Student: An asparagine sits amid the hydrophobic side chains of a helix at this site, with two arginines on a nearby loop. The target is an XRE family transcriptional regulator from Actinomycetes, and the binder is an antibody Fv.

Target: MGRRKDEIELGSGVHCRLDELLQDRVMTLTRLGELAGVSIVNLSVLKNDRAKAIRFSTLVSICRALECEIGELLVLEK

Starting Fv: VH: EVQLVESGAEVKKPGSSVKVSCKASGDSFSDHVYSWVRQAPGQGLEWMGGILPFDGLTNYAQKFQGRVTITADESTSTAYMELSSLRSEDTAVYYCARLPYDGAGTDDGDYDTAVWGQGTTVTVSS VL: QSALTQPASVSGSLGQSVTISCTGSSSNIGGGFGVSWYQQHPGKAPNLMIYDTTRASGVSNRFSGSKSGNTASLTISGLQAEDEADYYCSSLDVKSIYVFGGGTKLTVL

This is the structural model for those sequences.
Amino acid sequence: MGRRKDEIELGSGVHCRLDELLQDRVMTLTRLGELAGVSIVNLSVLKNDRAKAIRFSTLVSICRALECEIGELLVLEK
Amino acid sequence: EVQLVESGAEVKKPGSSVKVSCKASGDSFSDHVYSWVRQAPGQGLEWMGGILPFDGLTNYAQKFQGRVTITADESTSTAYMELSSLRSEDTAVYYCARLPYDGAGTDDGDYDTAVWGQGTTVTVSS
Amino acid sequence: QSALTQPASVSGSLGQSVTISCTGSSSNIGGGFGVSWYQQHPGKAPNLMIYDTTRASGVSNRFSGSKSGNTASLTISGLQAEDEADYYCSSLDVKSIYVFGGGTKLTVL
Repeated sequence: MGRRKDEIELGSGVHCRLDELLQDRVMTLTRLGELAGVSIVNLSVLKNDRAKAIRFSTLVSICRALECEIGELLVLEK
Repeated sequence: EVQLVESGAEVKKPGSSVKVSCKASGDSFSDHVYSWVRQAPGQGLEWMGGILPFDGLTNYAQKFQGRVTITADESTSTAYMELSSLRSEDTAVYYCARLPYDGAGTDDGDYDTAVWGQGTTVTVSS
Repeated sequence: QSALTQPASVSGSLGQSVTISCTGSSSNIGGGFGVSWYQQHPGKAPNLMIYDTTRASGVSNRFSGSKSGNTASLTISGLQAEDEADYYCSSLDVKSIYVFGGGTKLTVL
């Protein structure tokens, strides 16, 4: 019967709003990586909704660099 | 097992360009960073740059900025490094590699491993 | 300079221990970025031995890594003849660029 529908369609069920936050701040992925101490590979994985998990320390670093709350960065998929 | 297989040795004249290929096998190509590291005879390792294939994100060492172009072809699972305006000091072994980084808890845990190609010798001489 | 500094050479006798240092800056090692250690025998590609304190698959527990401030160390205990090689450290930096140390030649006496 194939794979479960939610494994195919939804990924984690969490959407990362990093693109919007960077655009609002006129900030590059590279600059965010510098400020947060996070590799641009990890930021790209988050930005493209490819992350399966994230450490709280990484969340804190990103959100402090963006001056936003965690709930502004991560939302549930519609 | 993941393997990186590079193209064969090259002999080039000064002022020309070289393009080295790196074919990945054994797992997903698009989700890993592919780096290029060179080593001149008797010298140390020198990182040139890398690419993340799924979005084409590239980053380059300042020394090579403007001379190096790194690309990826997802359909063939192959990364490429092109170095232009070759000089005799560009004579080196060119490695492709997947290098460790902190995954920040975002991936399945292959962030602390490395895979190296066999190396491609590029000789620049008149 | 943001490069990592290693001694050019170290030596030790069979069965002894040696430590190879790798000193960076706050933009790389001191900024919390992990440190890789590679072993390279002549004519071969580098081989990952340790990332921070984690040994790569198949690497002997004679190899251990540590980090404090801007400096990482690779310690090899119970030296064996096959440990004679070049050793490189590497780290990411704040610009997501890899930097390598200049390499250390280990001679086993």

How should I read the designs?

Tutor: The structures and the changes in binding are all predictions, and none comes from a measurement. Binder residues carry HC or LC for heavy or light chain, numbered sequentially along each. Unlabelled residues, like that asparagine, Asn42, are the target's. Each design is compared with the parent, the best one so far.

Student: What does HC F54V do in CDR-H2?

Tutor: It is predicted to bind far worse. In the parent, the phenylalanine lies against target Val45, Asn48 and Arg50. The variant has no reliable pose, so its contacts are unknown, but valine is probably too short to span that patch.

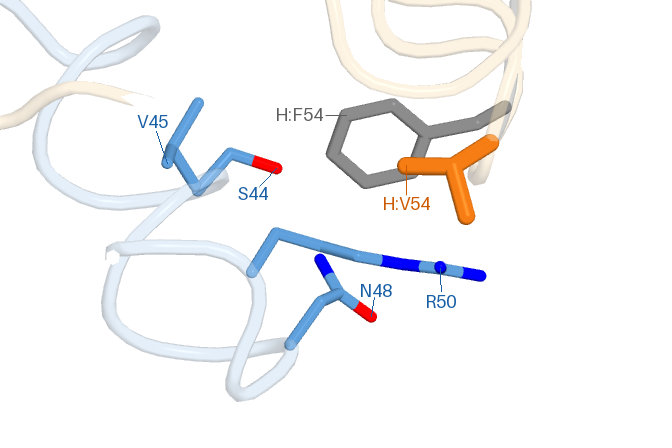
HC F54V beside target Ser44, Val45, Asn48 and Arg50, with the old side chain gray, the new one orange and target residues blue. Throughout, dashed lines are the polar contacts of just the one model drawn; the text counts only contacts that most of the models share.

Student: And HC L57F, in the same loop?

Tutor: That is computed to be unfavorable. Leucine touches Ile40, and phenylalanine adds Ser44. However, the pose moves, separating HC Asn59 from Ile40 and breaking the backbone hydrogen bond between HC Gly105 and Ile54. Fitting the ring may cost more than it returns here.

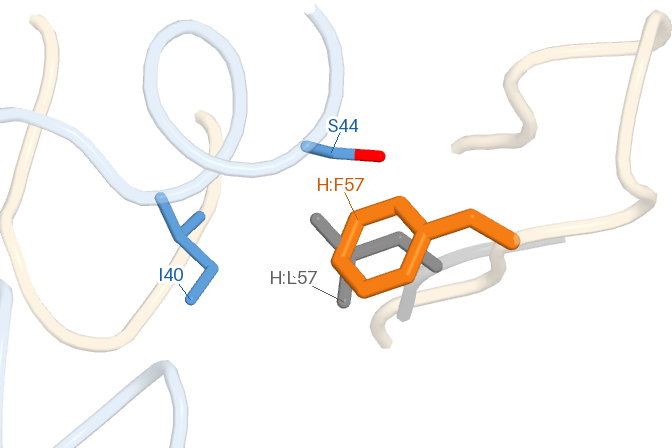
HC L57F with target Ile40 and Ser44.

Student: What about HC Y101E + A104I + G105R in CDR-H3?

Tutor: This design is predicted to bind worse. Glutamate gives up tyrosine's contact with Val41. Isoleucine adds Leu46 and Ile54 to alanine's packing but loses its backbone bond to Arg55, while arginine pairs with the backbone of Lys52 and Ala53 instead of Ile54. The loop settles differently, and no single mutation can be blamed.

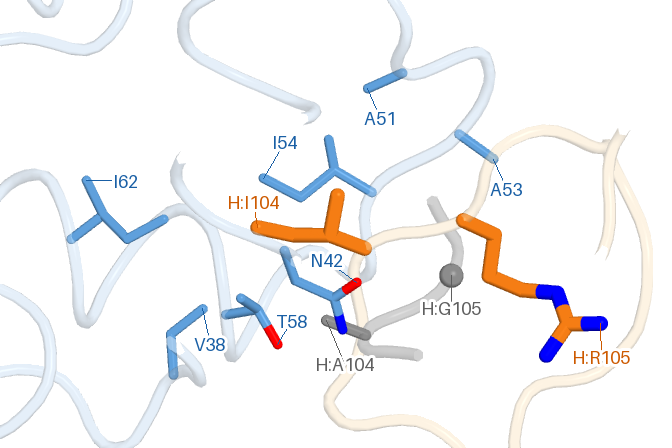
HC A104I + G105R among target Asn42, Ala53, Ile54 and Thr58.

Student: Suppose the combination is HC G56D + A104I + G105R.

Tutor: It is computed to be strongly unfavorable, with no dependable pose. HC Gly56 has no steady target contact in the parent. Since the other two mutations still allow a pose in the previous design, aspartate may be distorting CDR-H2, though it is not tested alone.

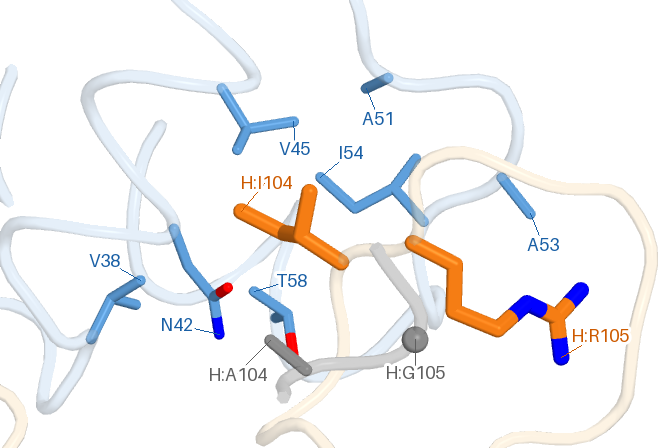
HC A104I + G105R with target Asn42, Val45, Ile54 and Thr58.

Student: How does HC Y101F + G103F + G105I fare?

Tutor: Worse binding is predicted. Isoleucine trades glycine's backbone bond to Ile54 for broad packing that includes Val45, Leu46 and Ile54. But HC Phe101 lets go of Val41, and HC Phe103 only grazes Asn42, as glycine does. Extra hydrophobic bulk alone seems insufficient in this loop.

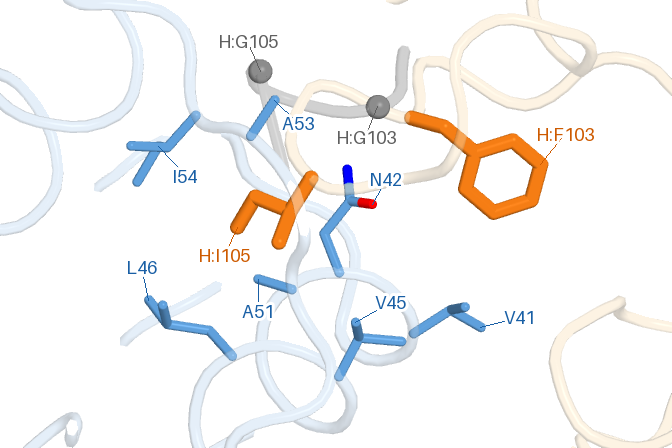
HC G105I + G103F near target Asn42, Val45, Leu46 and Ile54, with the old binder laid onto the new pose.

Student: And HC F54T + Y101E + T106Q?

Tutor: That one is predicted to bind far worse and cannot be placed with confidence. In the parent, HC Thr106 touches Ala51 and bonds to the Lys52 backbone, while HC Tyr101 covers Val41. Losing the HC Phe54 ring is a plausible cause, given the valine result, but all three could contribute.

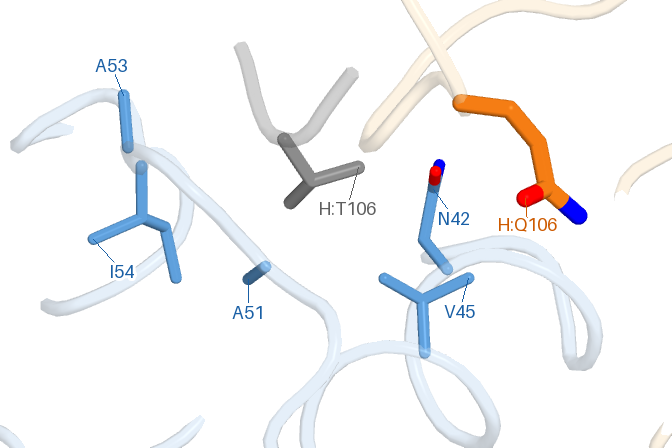
HC T106Q near target Ala51, Ala53 and Ile54, with the variant laid onto the earlier design's pose.

Student: What does HC Y101E do by itself?

Tutor: Predicted binding is essentially unchanged. Glutamate rests on Val41 as tyrosine does. The backbones of HC Gly103 and HC Ala104 gain hydrogen bonds to Arg55 and Thr58, while HC Asp102 loses its salt bridge to Arg55. The changes appear to cancel, and the starting Fv remains the parent.

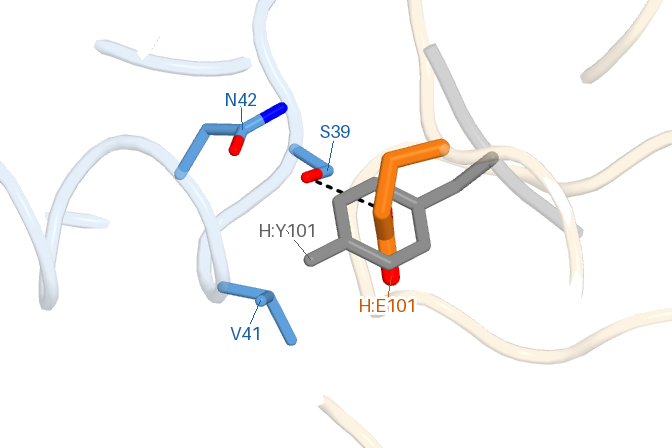
HC Y101E with target Ser39, Val41 and Asn42.

Student: What happens with HC L57F + HC A104I + LC L92V?

Tutor: It is predicted to bind better and becomes the parent. HC Phe57 covers Val41 as well as Ile40. HC Ile104 keeps alanine's contacts with Asn42 and Thr58, drops the backbone bond to Arg55, and reaches Leu46 and Ile54, natural partners for an aliphatic side chain. LC Val92, in CDR-L3, only brushes Ser39, like the leucine it replaces. The altered pose also brings HC Leu52 onto Val41 and Val45.

HC L57F alone is computed to be unfavorable, and neither of the others is isolated, so the credit belongs to the combination.

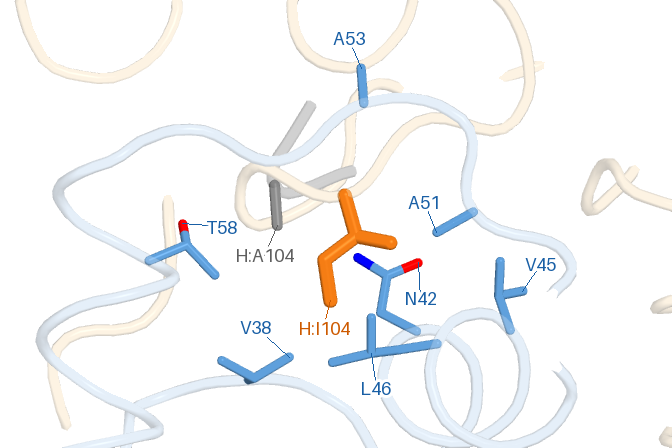
HC A104I among target Asn42, Val45, Leu46 and Thr58.

Student: On that parent, what about HC G105R?

Tutor: The computed effect is neutral. Glycine now bonds to the backbone of Lys52 and Ala53, and arginine preserves both bonds, which need no particular side chain. It adds packing on Ala53, but HC Tyr111 loses Ala53, Ile54 and Arg55, perhaps offsetting that. Glycine stays.

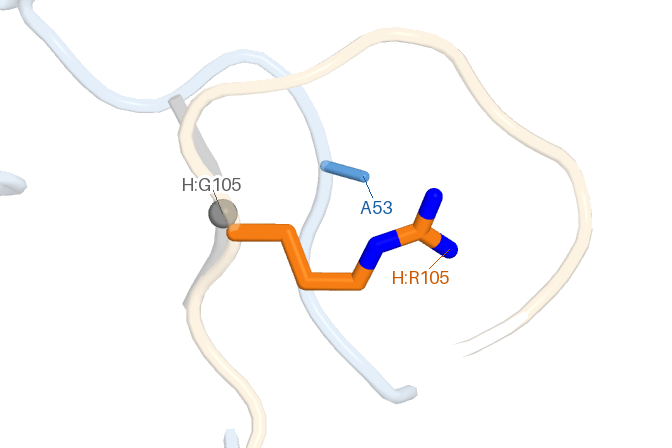
HC G105R beside target Ala53.

Student: And HC G103D?

Tutor: This mutation is computed to be unfavorable. The backbone bond to Arg55 survives, but aspartate makes no salt bridge with it. Next door, HC Asp102 loses its packing on Val38 and its bond to the Ser39 backbone. Added bulk or adjacent negative charges may unsettle the loop.

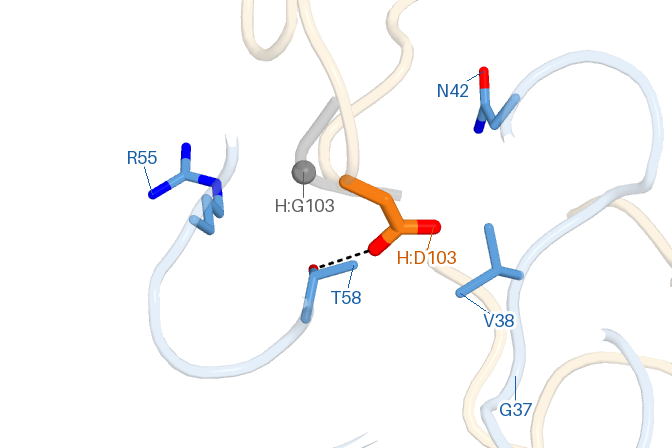
HC G103D with target Val38, Asn42, Arg55 and Thr58.

Student: How does HC F54Q compare with the parent?

Tutor: It is predicted to bind worse. Glutamine touches Arg50 and hydrogen-bonds to it, but gives up the ring's contacts with Val45 and Asn48. The salt bridge to Arg50 passes from HC Asp31 to HC Asp55. A polar bond apparently cannot replace a broad aromatic face here.

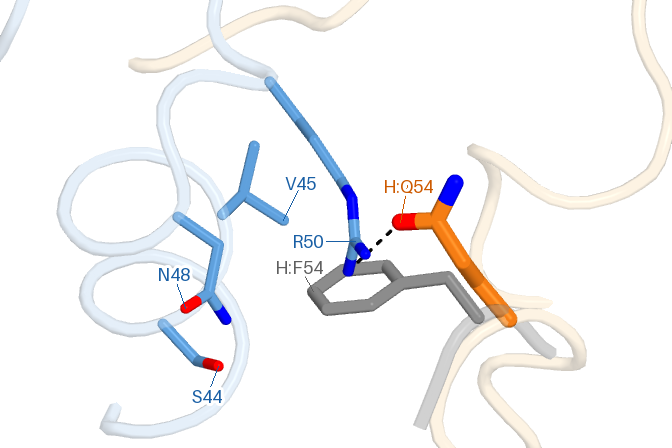
HC F54Q beside target Ser44, Val45, Asn48 and Arg50.

Student: What comes of HC T106D + LC V94K + LC S96Q?

Tutor: Together they are computed to be unfavorable. Aspartate turns a marginal contact position into a salt bridge with Arg55. Yet LC Val94 sits against Thr30, Gly33 and Glu34 and bonds to the Ile40 backbone, whereas lysine meets only Gly37. Glutamine still touches Val41 but lacks serine's bond to its backbone. The longer residues may fit CDR-L3 poorly, though their effects are not separated.

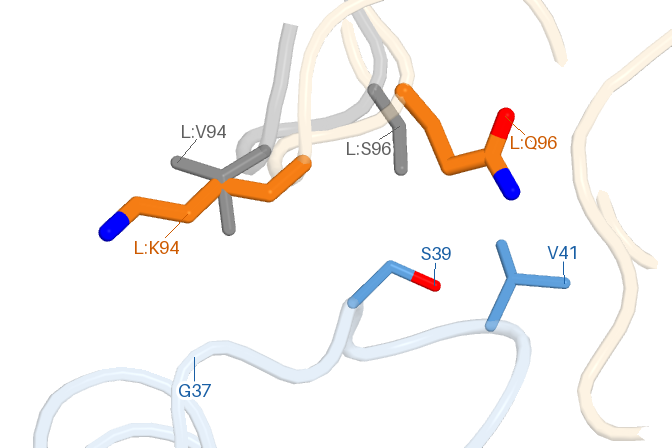
LC V94K + S96Q near target Gly37, Ser39 and Val41, with the old binder laid onto the new pose.

Student: What about LC V92N?

Tutor: Far worse binding is predicted. Both residues merely skim Ser39, so direct contacts do not explain it. The pose moves and HC Leu52 leaves Val41 and Val45, although some polar bonds form elsewhere. Since leucine and valine are both tolerated, a nonpolar residue here may support the surrounding loops.

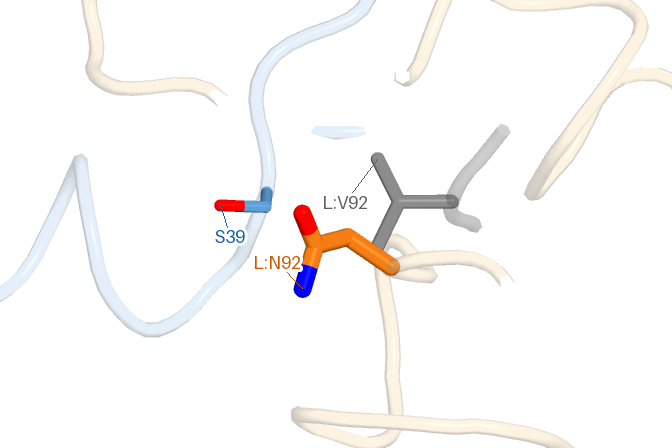
LC V92N beside target Ser39.

Student: And HC Y101E on the current parent?

Tutor: Here it is computed to be favorable, and it is carried forward. Tyrosine's packing on Asn42 gives way to a hydrogen bond from the glutamate's backbone. HC Asp102 gains contact with Asn42 and LC Ser96 bonds to Ser39, while the bond from HC Asp55 to Ser44 disappears. Glutamate forms no salt bridge, so the benefit may come from how the loop sits. The same mutation is neutral in the starting Fv, so its context matters.

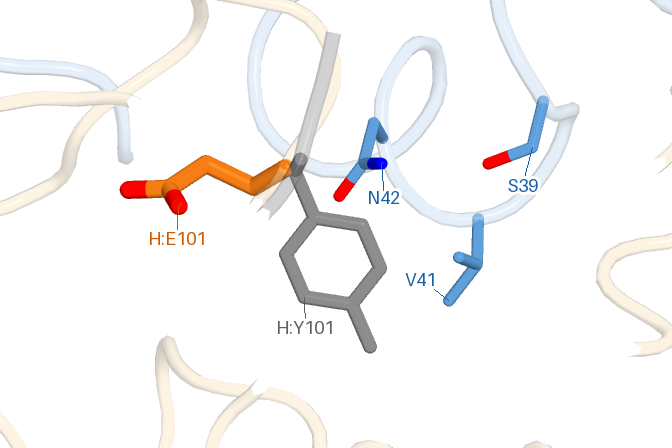
HC Y101E near target Ser39, Val41 and Asn42.

Student: What does HC Y111W do, further along CDR-H3?

Tutor: The design is predicted to bind worse. Tyrosine lies across Ala53, Ile54 and Arg55, but tryptophan misses Ile54. The hydrogen bonds from HC Glu101 to Asn42 and from HC Asp102 to Ser39 also go, suggesting that the larger ring nudges the loop.

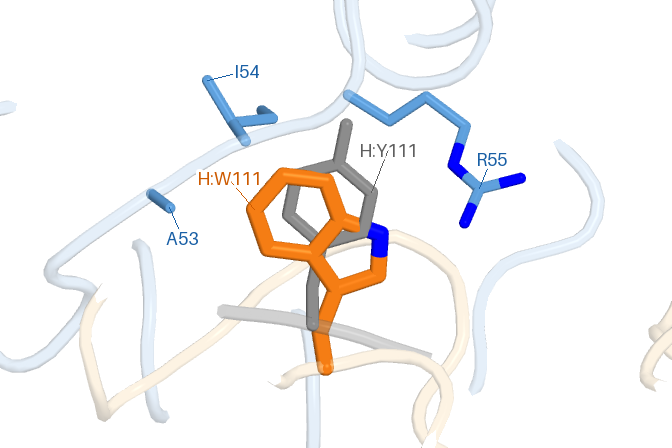
HC Y111W against target Ala53, Ile54 and Arg55.

Student: Which design is best overall?

Tutor: The one with HC L57F + HC Y101E + HC A104I + LC L92V. It is predicted to bind far better than the start, and its interface is modelled with confidence.

Its sequence: VH: EVQLVESGAEVKKPGSSVKVSCKASGDSFSDHVYSWVRQAPGQGLEWMGGILPFDGFTNYAQKFQGRVTITADESTSTAYMELSSLRSEDTAVYYCARLPEDGIGTDDGDYDTAVWGQGTTVTVSS VL: QSALTQPASVSGSLGQSVTISCTGSSSNIGGGFGVSWYQQHPGKAPNLMIYDTTRASGVSNRFSGSKSGNTASLTISGLQAEDEADYYCSSVDVKSIYVFGGGTKLTVL

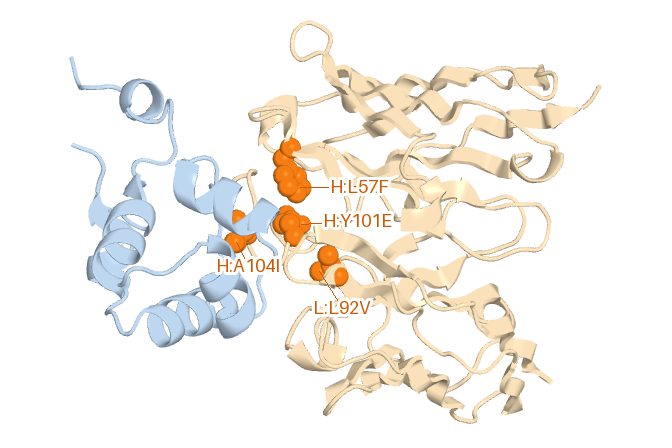
The whole final complex, with the target pale blue, the binder pale orange and side chains that differ from the start as orange spheres.

Student: So what does this target want from a binder?

Tutor: The predictions favor hydrophobic cover for Ile40, Val41 and Val45, supplied by HC Leu52, HC Phe57 and an aromatic HC Phe54. HC Ile104 reaches Leu46 and Ile54, though it and HC Phe57 are supported only as a set with LC Val92.

Around that packing, they favor HC Glu101 and HC Asp102 bonding to Asn42, HC Gly103 and HC Gly105 pairing with the target's backbone, and HC Tyr111 lying across the target loop. HC Asp31 and HC Asp112 supply acidic partners for Arg50 and Arg55, while compact LC Val94 and LC Ser96 hold the backbone of Ile40 and Val41.

They argue against removing the HC Phe54 ring, enlarging HC Tyr111, or putting aspartate at HC 103 or asparagine at LC 92. Less certainly, they also disfavor aspartate at HC 56 and long side chains at LC 94 and LC 96.